User: How does this antibody Fv sit on its target, a DUF2007 domain-containing protein from Bacteroidota?

Target: MKFELLYSFDNYVSAHIALGRLQHEGIDCYLVDEHSATITPYLSNALGGIKLMVDQTRVEEAIALLAETAGE

Starting design: VH: EVQLVQSGAEVKKPGASVKVSCKASGYTSTSAYYHWVRQAPGQGLEWIGYILLKNGGTTYRRKFQGRVTMTADTSTSTVYMELSSLRSEDTAVYYCARVYRIFNLWYVLYWGQGTLVTVSS VL: DVQVTQSPSSLSASVGDRVTITCRSSQSISYSNRRNSLSWYLHKPGKAPQLLIYEIFYRASGVPDRFSGSGSGTDFTLTISSLQPEDFATYYCQQNDNGRWTFGQGTKVEIK

Backbone model:
């Protein structure tokens, strides 16, 4: 199974909310913390971040789910 | 799997209008934005505007304000771009793109195959 | 309106070369609020544009790791670490102001 980066978060709360939403819908996904994003969030994407990795075959479904919940 | 299929090539005279369609098949969501971009022969890419499928809300580049109208039919997952008062400079390949907004990120997933519009006298 | 200027307008290179293309935006891009962002596209005649890099740094799905993006403020760079035959194309930077797009004028990468 191959995974693609969907989004890079600057905080763990937002990352886990998104992760839980996708997992609830049965989408294989996981978080990778490549840097101290909680210490230097301004630099998180430049040096890393909390990366949400998603099954590459379900990327659009995952994106649409996260986009749909933004207005709730 | 999602595909964006655009309507076929058009030949128009100056002063006429053209309406290009962009239809999504496969998995779709009304939360998608559809952007339109064109490329004239020998020119770079030029953004025209977007429409949100869910509510038909539009934003147009100032250059096209007053000449472009974008509409959406959510029941068929189809968007339309109509350009009026055509000039020879409007000769271009017109592309639609399906885009999602996740938080503040604008995520471009798929492009249509392009529609050649030729404006000649 | 945001202005976006690319350099160079064209370049000649050989397979295996390292290629850098620069982009300057008239508006500073703030990573922290992500309202404004910068992306890179590849475009070949007869094909739709292909997203390469989004949010300055991140490769789009399926994009090889020889492509990388960098920069901050108003100055941004696309780097191709080892040019491949399929990489001869026109490259565009694109500034995104909360959904409003501005493309640079393009950089044509030609075979030497």
């Amino acid at each position: 199974m191959k995974f693609e980066l969907l989004y890079s978060f600057d905080n763990y709360v937002s990352a886990h909310i998104a992760l839980g939403r996708l997992q609830h819908e049965g989408i294989d996904c996981y978080l990778v913390d490549e840097h101290s994003a909680t210490i230097t969030p301004y630099l998180s994407n430049a040096l890393g971040g909390i990366k949400l990795m998603v099954d590459q075959t379900r990327v659009e479904e995952a994106i649409a789910l996260l986009a749909e919940t933004a207005g709730e | 799997e999602v595909q964006l299929v655009q309507s076929g090539a058009e030949v128009k005279k100056p002063g006429a209008s053209v309406k290009v369609s962009c239809k999504a098949s496969g998995y779709t969501s009304t939360s998608a934005y559809y952007h339109w971009v064109r490329q004239a022969p020998g020119q770079g890419l030029e953004w025209i505007g977007y429409i949100l499928l869910k509510n038909g809300g539009t934003t147009y580049r100032r250059k096209f304000q007053g000449r472009v109208t974008m509409t959406a039919d959510t029941s068929t997952s189809t968007v339309y771009m109509e350009l009026s008062s055509l000039r020879s400079e409007d000769t271009a390949v017109y592309y639609c793109a399906r885009v999602y907004r996740i938080f503040n990120l604008w995520y471009v997933l798929y492009w249509g195959q392009g529609t050649l519009v030729t404006v000649s006298s | 309106d945001v202005q976006v200027t690319q350099s160079p307008s064209s370049l000649s290179a050989s397979v295996g070369d390292r290629v850098t293309i620069t982009c300057r935006s008239s508006q500073s891009i703030s990573y922290s609020n992500r309202r404004n962002s910068l992306s890179w596209y590849l475009h070949k005649p007869g094909k739709a544009p292909q997203l390469l890099i989004y949010e300055i740094f991140y490769r789009a799905s399926g994009v090889p790791d020889r492509f990388s993006g960098s920069g901050s403020g108003t100055d941004f760079t696309l780097t191709i670490s080892s040019l491949q035959p399929e990489d001869f194309a026109t490259y565009y930077c694109q500034q995104n102001d909360n959904g409003r797009w501005t493309f640079g004028q393009g950089t044509k990468v030609e075979i030497k």

Model: The structures and binding effects described here are computed, not measured. Numbering is sequential along each chain; binder residues are marked heavy or light, and all others are the target's.

CDR-H3 supplies most contacts. Heavy R98, Y100, I102 and L109 meet the helix around E60 and I63, heavy F103 and L105 lie against strand residue Y7, and heavy Y107 spans strand and helix. Heavy Y27 rests on E60, E61 and A64, heavy S29 hydrogen-bonds to E68, and light Y58 touches L5.

User: Is there any binding benefit from heavy Y to W at position 27 and S to N at 29, both helix contacts?

Model: None; the pair is a predicted liability. No reliable pose emerges, so contacts cannot explain why.

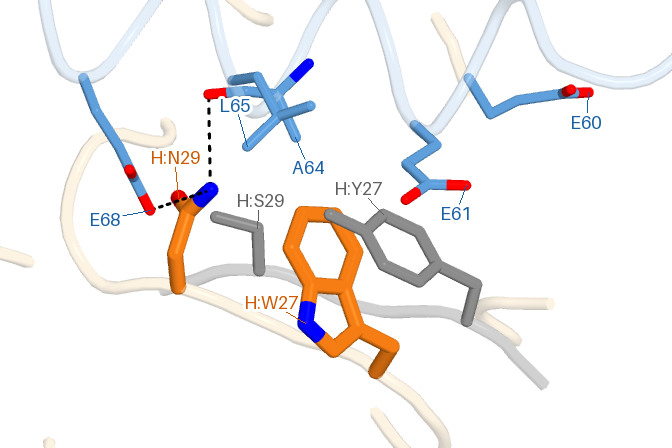
Heavy Y to W at 27 and S to N at 29 near E60, E61 and E68, with old side chains gray, new ones orange and target residues blue. Here and below, any dashes link polar atoms that lie close in one sampled model; the description keeps to bonds found in a majority of the models.

User: Would I regret ordering heavy Y to L at 27 and Y to N at 100, with light Y to N at 58?

Model: The heavy tyrosines both touch E60 and A64, and the light one L5. You probably would: predicted binding is far worse. The placement is uncertain, but removing three interface rings may cost too much packing.

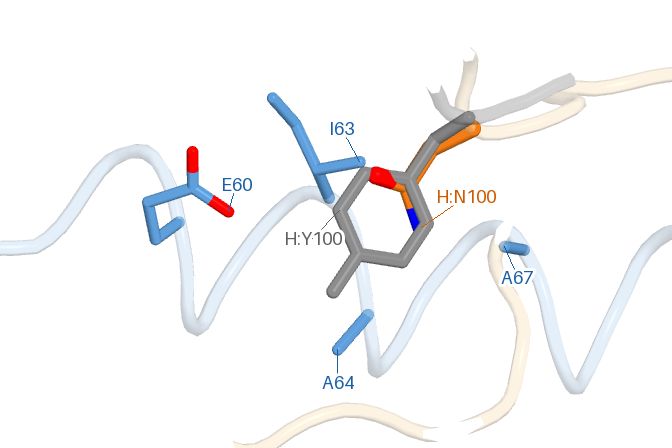
Heavy Y to N at 100, beside E60, I63 and A64.

User: Would heavy S to G at 29 and light Y to S at 58, which contact E68 and L5 respectively, make the binder better?

Model: Probably, yes, and this variant becomes the parent sequence. The modelled pose shifts: light S58 hydrogen-bonds to the L5 backbone, and heavy S31 and Y100 to E68, which heavy G29 only grazes. These bonds may outweigh the helix packing that heavy Y27 loses.

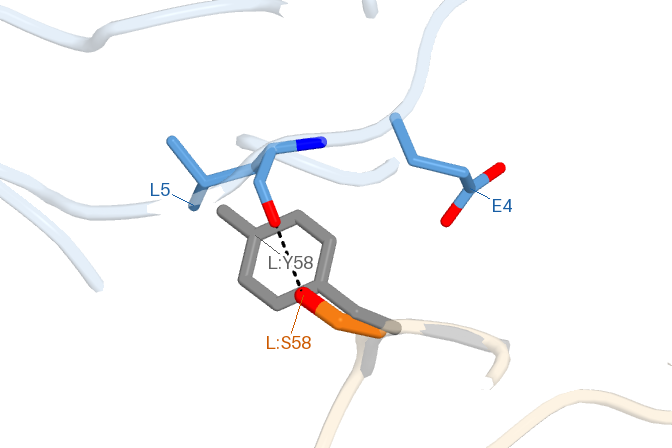
Light Y to S at 58 near E4 and L5, with the old binder overlaid on the new pose.

User: Is binding worse or better with heavy T to H at 30, R to K at 98 and L to H at 109?

Model: Heavy T30 and R98 skim E68, while heavy L109 rests on E60. Binding is predicted to be far worse, with no dependable pose to show which substitution matters.

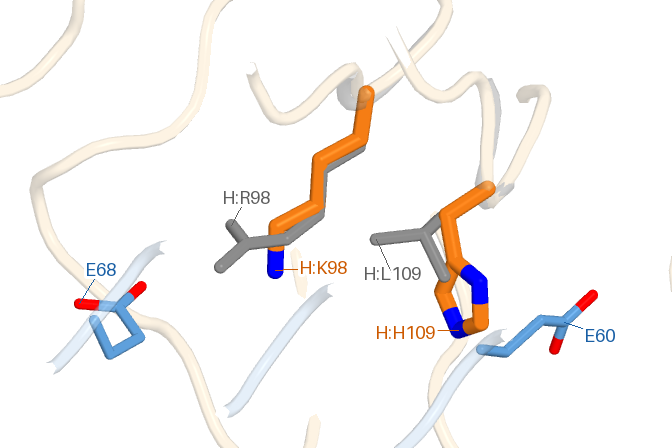
Heavy L to H at 109 and R to K at 98 near E60 and E68, overlaid on the earlier pose.

User: Any binding benefit from heavy Y to F at 100 and Y to K at 107?

Model: Heavy Y100 lies along the helix and bonds to E68; heavy Y107 covers V59, E60 and I63. No benefit is predicted; the pair does harm. In a shifted pose, heavy F100 meets E60 and I63, and heavy K107 bonds to the L5 backbone. Lost hydrogen bonds to E68 may contribute.

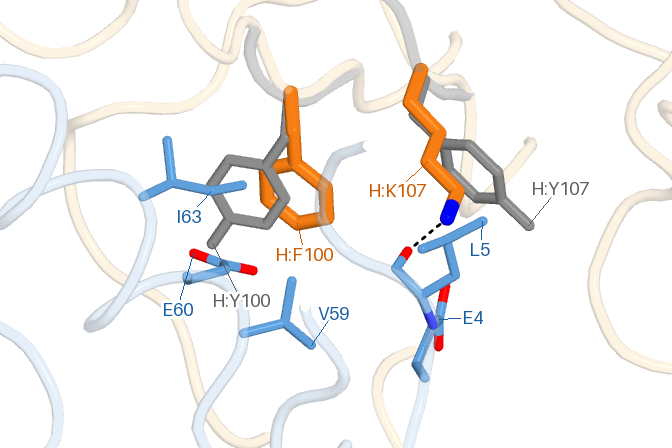
Heavy Y to F at 100 and Y to K at 107 near L5, E60 and I63, with the old binder overlaid on the new pose.

User: Heavy S31 bonds to E68, and heavy R101 brushes A67. Would I regret ordering S to N at 31 and R to M at 101?

Model: Probably; computed binding gets worse. Heavy N31 bonds to the A67 backbone, and heavy M101 reaches E68, T69 and A70. The accompanying shift separates heavy Y100 from E68, perhaps a poor trade.

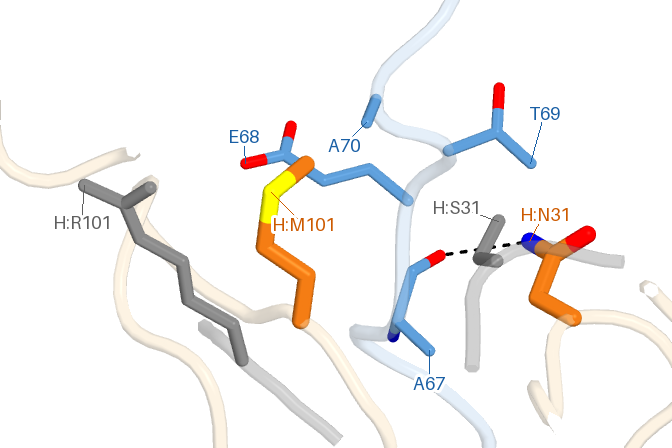
Heavy S to N at 31 and R to M at 101, beside A67 through A70.

User: Would heavy Y to H at 100 with light R to I at 59 make the binder better?

Model: Heavy Y100 contacts I63, A64, A67 and E68, and light R59 forms a salt bridge with E4. Probably not; the prediction is far worse. No pose is trustworthy, though disturbing helix and strand contacts together could explain it.

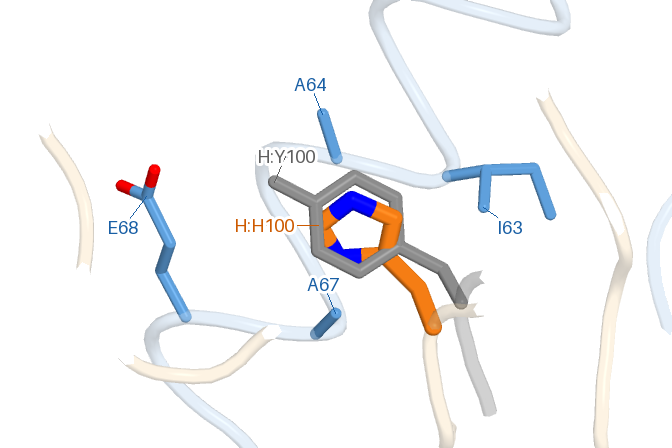
Heavy Y to H at 100, beside I63, A64, A67 and E68.

User: Is binding worse or better with heavy G to R at 29 and Y to F at 100? The glycine grazes E68, and the tyrosine bonds to it.

Model: Worse, by prediction. Heavy R29 gains a salt bridge to E68 and heavy F100 keeps most of the helix packing, but heavy positions 31 and 100 lose their hydrogen bonds to E68. The tyrosine hydroxyl may matter, although no variant isolates it.

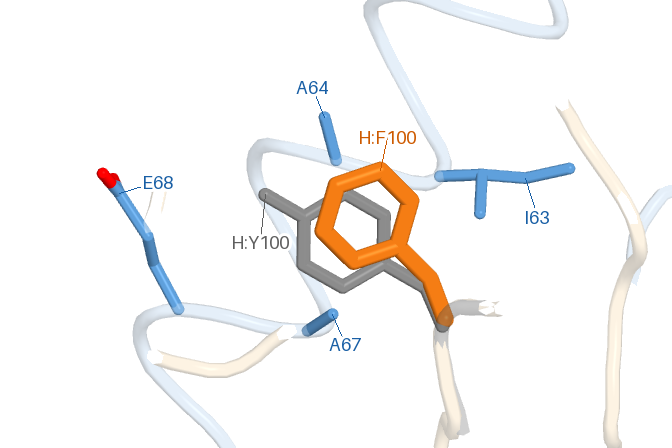
Heavy Y to F at 100, with I63, A64, A67 and E68.

User: Any binding benefit from heavy G to S at 29 and Y to R at 107?

Model: Heavy G29 hardly reaches E68, and heavy Y107 sits on V59, E60 and I63. Yes, there is a predicted benefit, and both substitutions enter the parent sequence. Heavy R107 keeps I63, forms a salt bridge with E4 and hydrogen-bonds to the L5 and L6 backbone; heavy S29 makes only glancing contact. The pose shifts away from E68, returning heavy Y27 and R98 to E60. Arginine's charge and multiple hydrogen-bond donors plausibly suit this acidic stretch of strand.

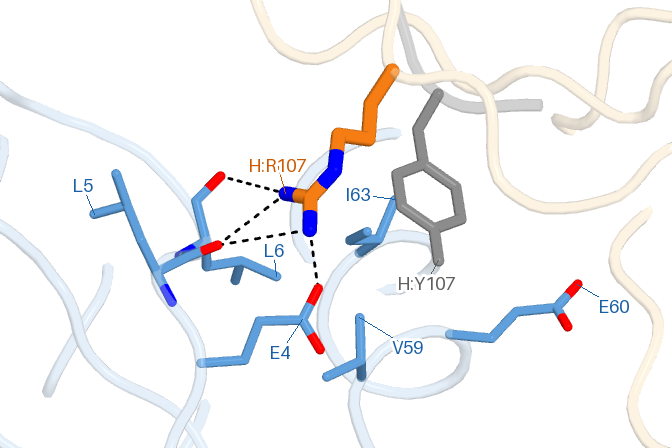
Heavy Y to R at 107, among E4, L5, L6 and I63.

User: Heavy S31 now skims A67 and E68, and heavy N104 bonds to Y7. Would I regret ordering S to A at 31 and N to D at 104?

Model: Not really; predicted binding is about the same, so the parent sequence stays. Heavy D104 keeps the bond and heavy A31 remains peripheral, which probably explains the tolerance.

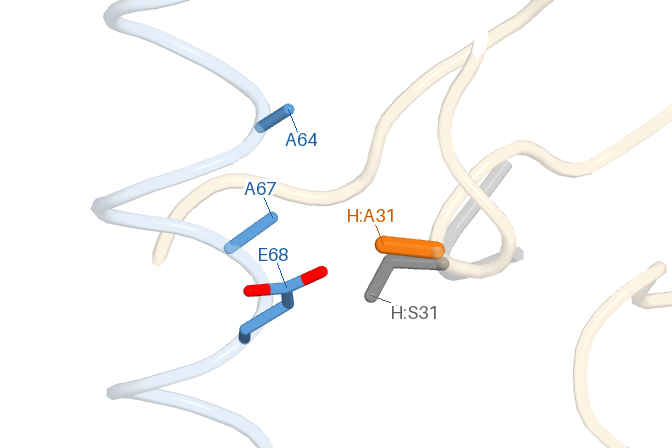
Heavy S to A at 31, near A64, A67 and E68.

User: Heavy L105 touches Y7, and light F57 touches loop residues A46 and L47. Would heavy L to G at 105 and light F to S at 57 improve the binder?

Model: Probably not; it looks worse in the prediction. The pose moves, heavy G105 has no stable contact, and light S57 merely brushes N45. Lost hydrophobic packing is the likely cost.

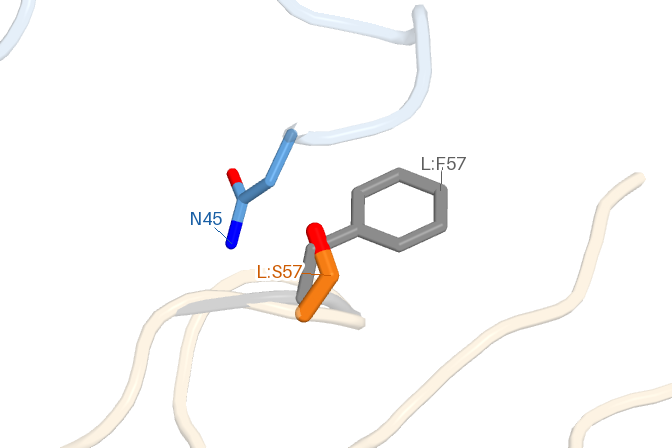
Light F to S at 57 near N45, with the old binder overlaid on the new pose.

User: Is binding worse or better with heavy Y to H at 27, I to W at 102 and N to M at 104?

Model: Heavy Y27 lies on the helix, heavy I102 between Y7 and I63, and heavy N104 bonds to Y7. Expected binding is far worse. Tryptophan might crowd the space between strand and helix, but without a credible pose that is conjecture.

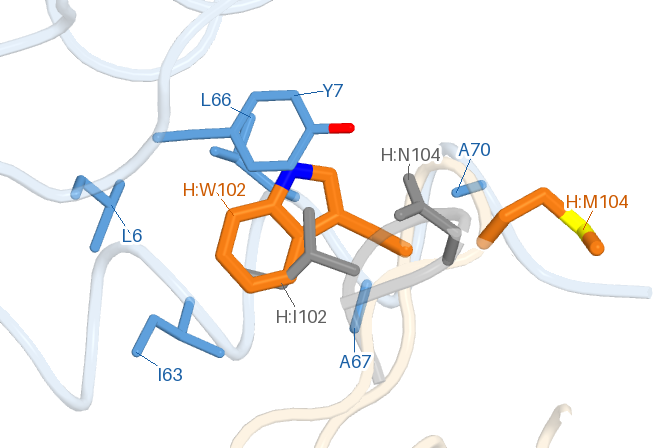
Heavy I to W at 102 and N to M at 104, near Y7, I63 and L66.

User: Any binding benefit from heavy L to I at 109, with light Y to L at 31 and S to T at 61?

Model: Heavy L109 contacts E60 and I63, light Y31 touches A46, and light S61 bonds to E4. None; the set is a predicted liability. Light T61 keeps E4 and adds Q56, but heavy I109 loses I63 and light L31 has no lasting contact, suggesting looser packing overall.

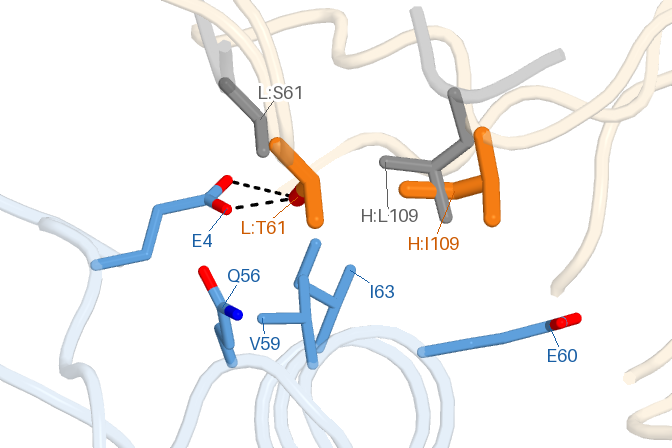
Heavy L to I at 109 and light S to T at 61, near E4, Q56, E60 and I63.

User: At those same helix and E4 contacts, would I regret ordering heavy L to K at 109 and light S to H at 61?

Model: Probably; modelled binding weakens. Heavy K109 leaves the helix for a salt bridge with E4, while light H61 touches E4 without a hydrogen bond. Heavy R107 also loses I63, so the added charge pair apparently cannot repay the losses.

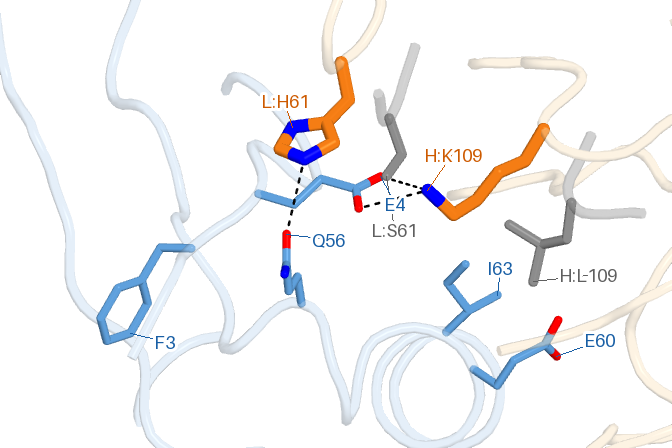
Heavy L to K at 109 and light S to H at 61, near E4, E60 and I63.

User: Would heavy F to Y at 103 and L to A at 105, with light S to I at 58, make the binder better?

Model: Heavy F103 covers Y7, F9 and A70, heavy L105 touches Y7, and light S58 now scarcely meets L5. Probably, yes: predicted binding improves, making this the parent sequence. Heavy Y103 retains Y7 and F9, heavy A105 nearly lets go of Y7, and light I58 nestles against L5 and L47, with light Y31 also reaching L47. Covering that hydrophobic patch may drive the gain, though the substitutions are not tested separately.

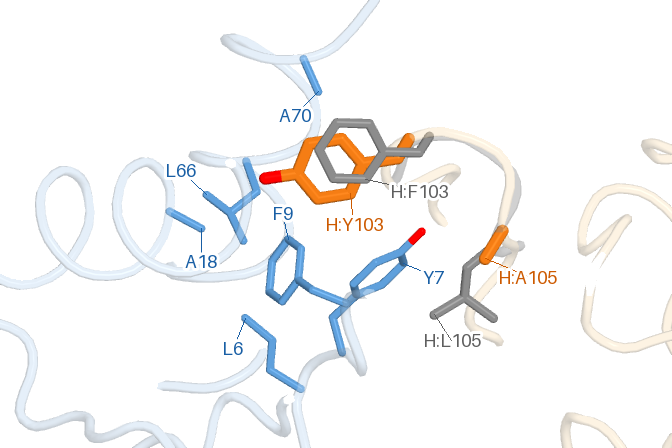
Heavy F to Y at 103 and L to A at 105, near Y7, F9 and A70.

User: Is binding worse or better with heavy Y to F at 27 and L to Y at 109, plus light I to L at 58?

Model: Both heavy residues rest on the helix around E60, and light I58 bridges L5 and L47. The prediction is far worse. In a shifted pose, heavy F27 keeps only E60, light L58 keeps only L5, and heavy Y109 meets V59 and I63. Heavy R107 loses its E4 salt bridge, possibly displaced by the larger ring nearby.

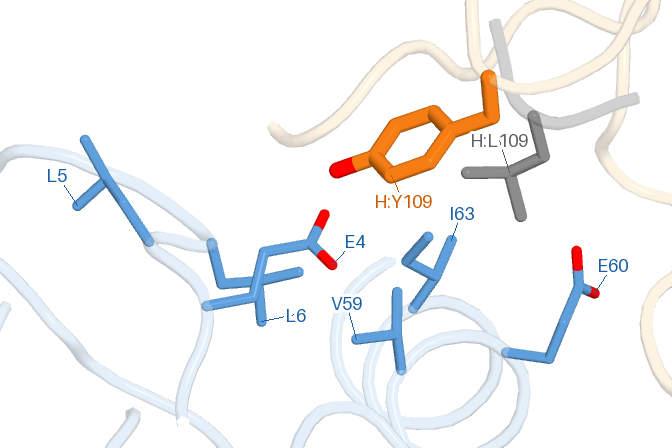
Heavy L to Y at 109, near E4, V59, E60 and I63.

User: Heavy R101 brushes A67, and heavy Y103 covers Y7 and F9. Any binding benefit from R to E at 101 and Y to N at 103?

Model: None; they are a large predicted liability. Heavy N103 holds Y7, adding a backbone hydrogen bond, but loses F9, and light Y31 and I58 lose L47. Heavy E101 still only brushes A67. Reduced packing and extra negative charge near an acidic helix could both contribute.

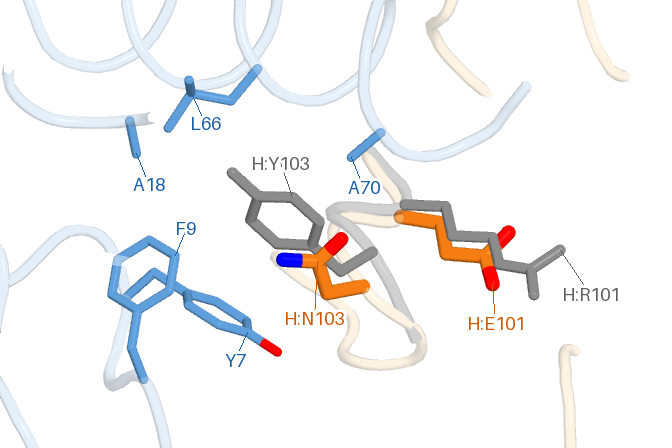
Heavy Y to N at 103 and R to E at 101, near Y7, F9 and A70.

User: Which variant ranks highest, and what does this target want?

Model: The best carries heavy F to Y at 103, L to A at 105 and Y to R at 107, plus light Y to I at 58; heavy position 29 is serine again. Its predicted binding is far better than the starting design's, with moderate confidence in the interface.

Final design: VH: EVQLVQSGAEVKKPGASVKVSCKASGYTSTSAYYHWVRQAPGQGLEWIGYILLKNGGTTYRRKFQGRVTMTADTSTSTVYMELSSLRSEDTAVYYCARVYRIYNAWRVLYWGQGTLVTVSS VL: DVQVTQSPSSLSASVGDRVTITCRSSQSISYSNRRNSLSWYLHKPGKAPQLLIYEIFIRASGVPDRFSGSGSGTDFTLTISSLQPEDFATYYCQQNDNGRWTFGQGTKVEIK

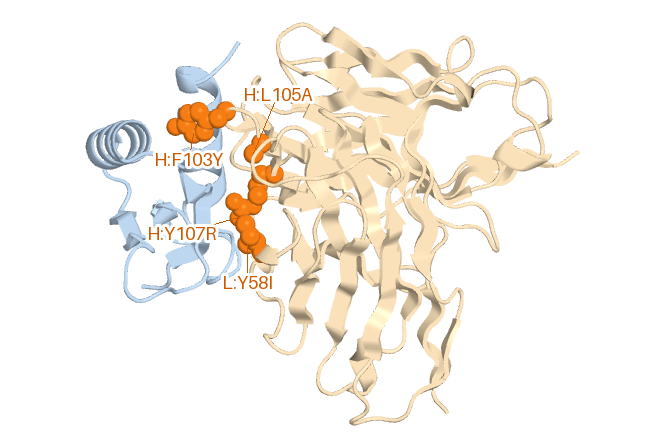
The final complex, with the target pale blue, the binder pale orange and side chains that differ from the start as orange spheres.

The predictions favor gripping helix, strand and loop together. On the helix, that means tyrosines at heavy 27 and 100, heavy R98 paired with E60, and medium-sized aliphatic side chains, heavy I102 and L109, against I63. Along the strand, they favor arginine at heavy 107 for E4 and the neighboring backbone, an aromatic ring at heavy 103 over Y7 and F9, and hydrogen bonds from light R34 and S61. Around loop residues L43, A46 and L47, they favor hydrophobic cover from light Y31, F57 and I58.

Because substitutions come in groups, individual preferences remain inferences. Still, the predictions argue against replacing heavy Y27, Y100 or L109, enlarging heavy I102, or trading the rings at heavy 103 and light 57 for small polar side chains.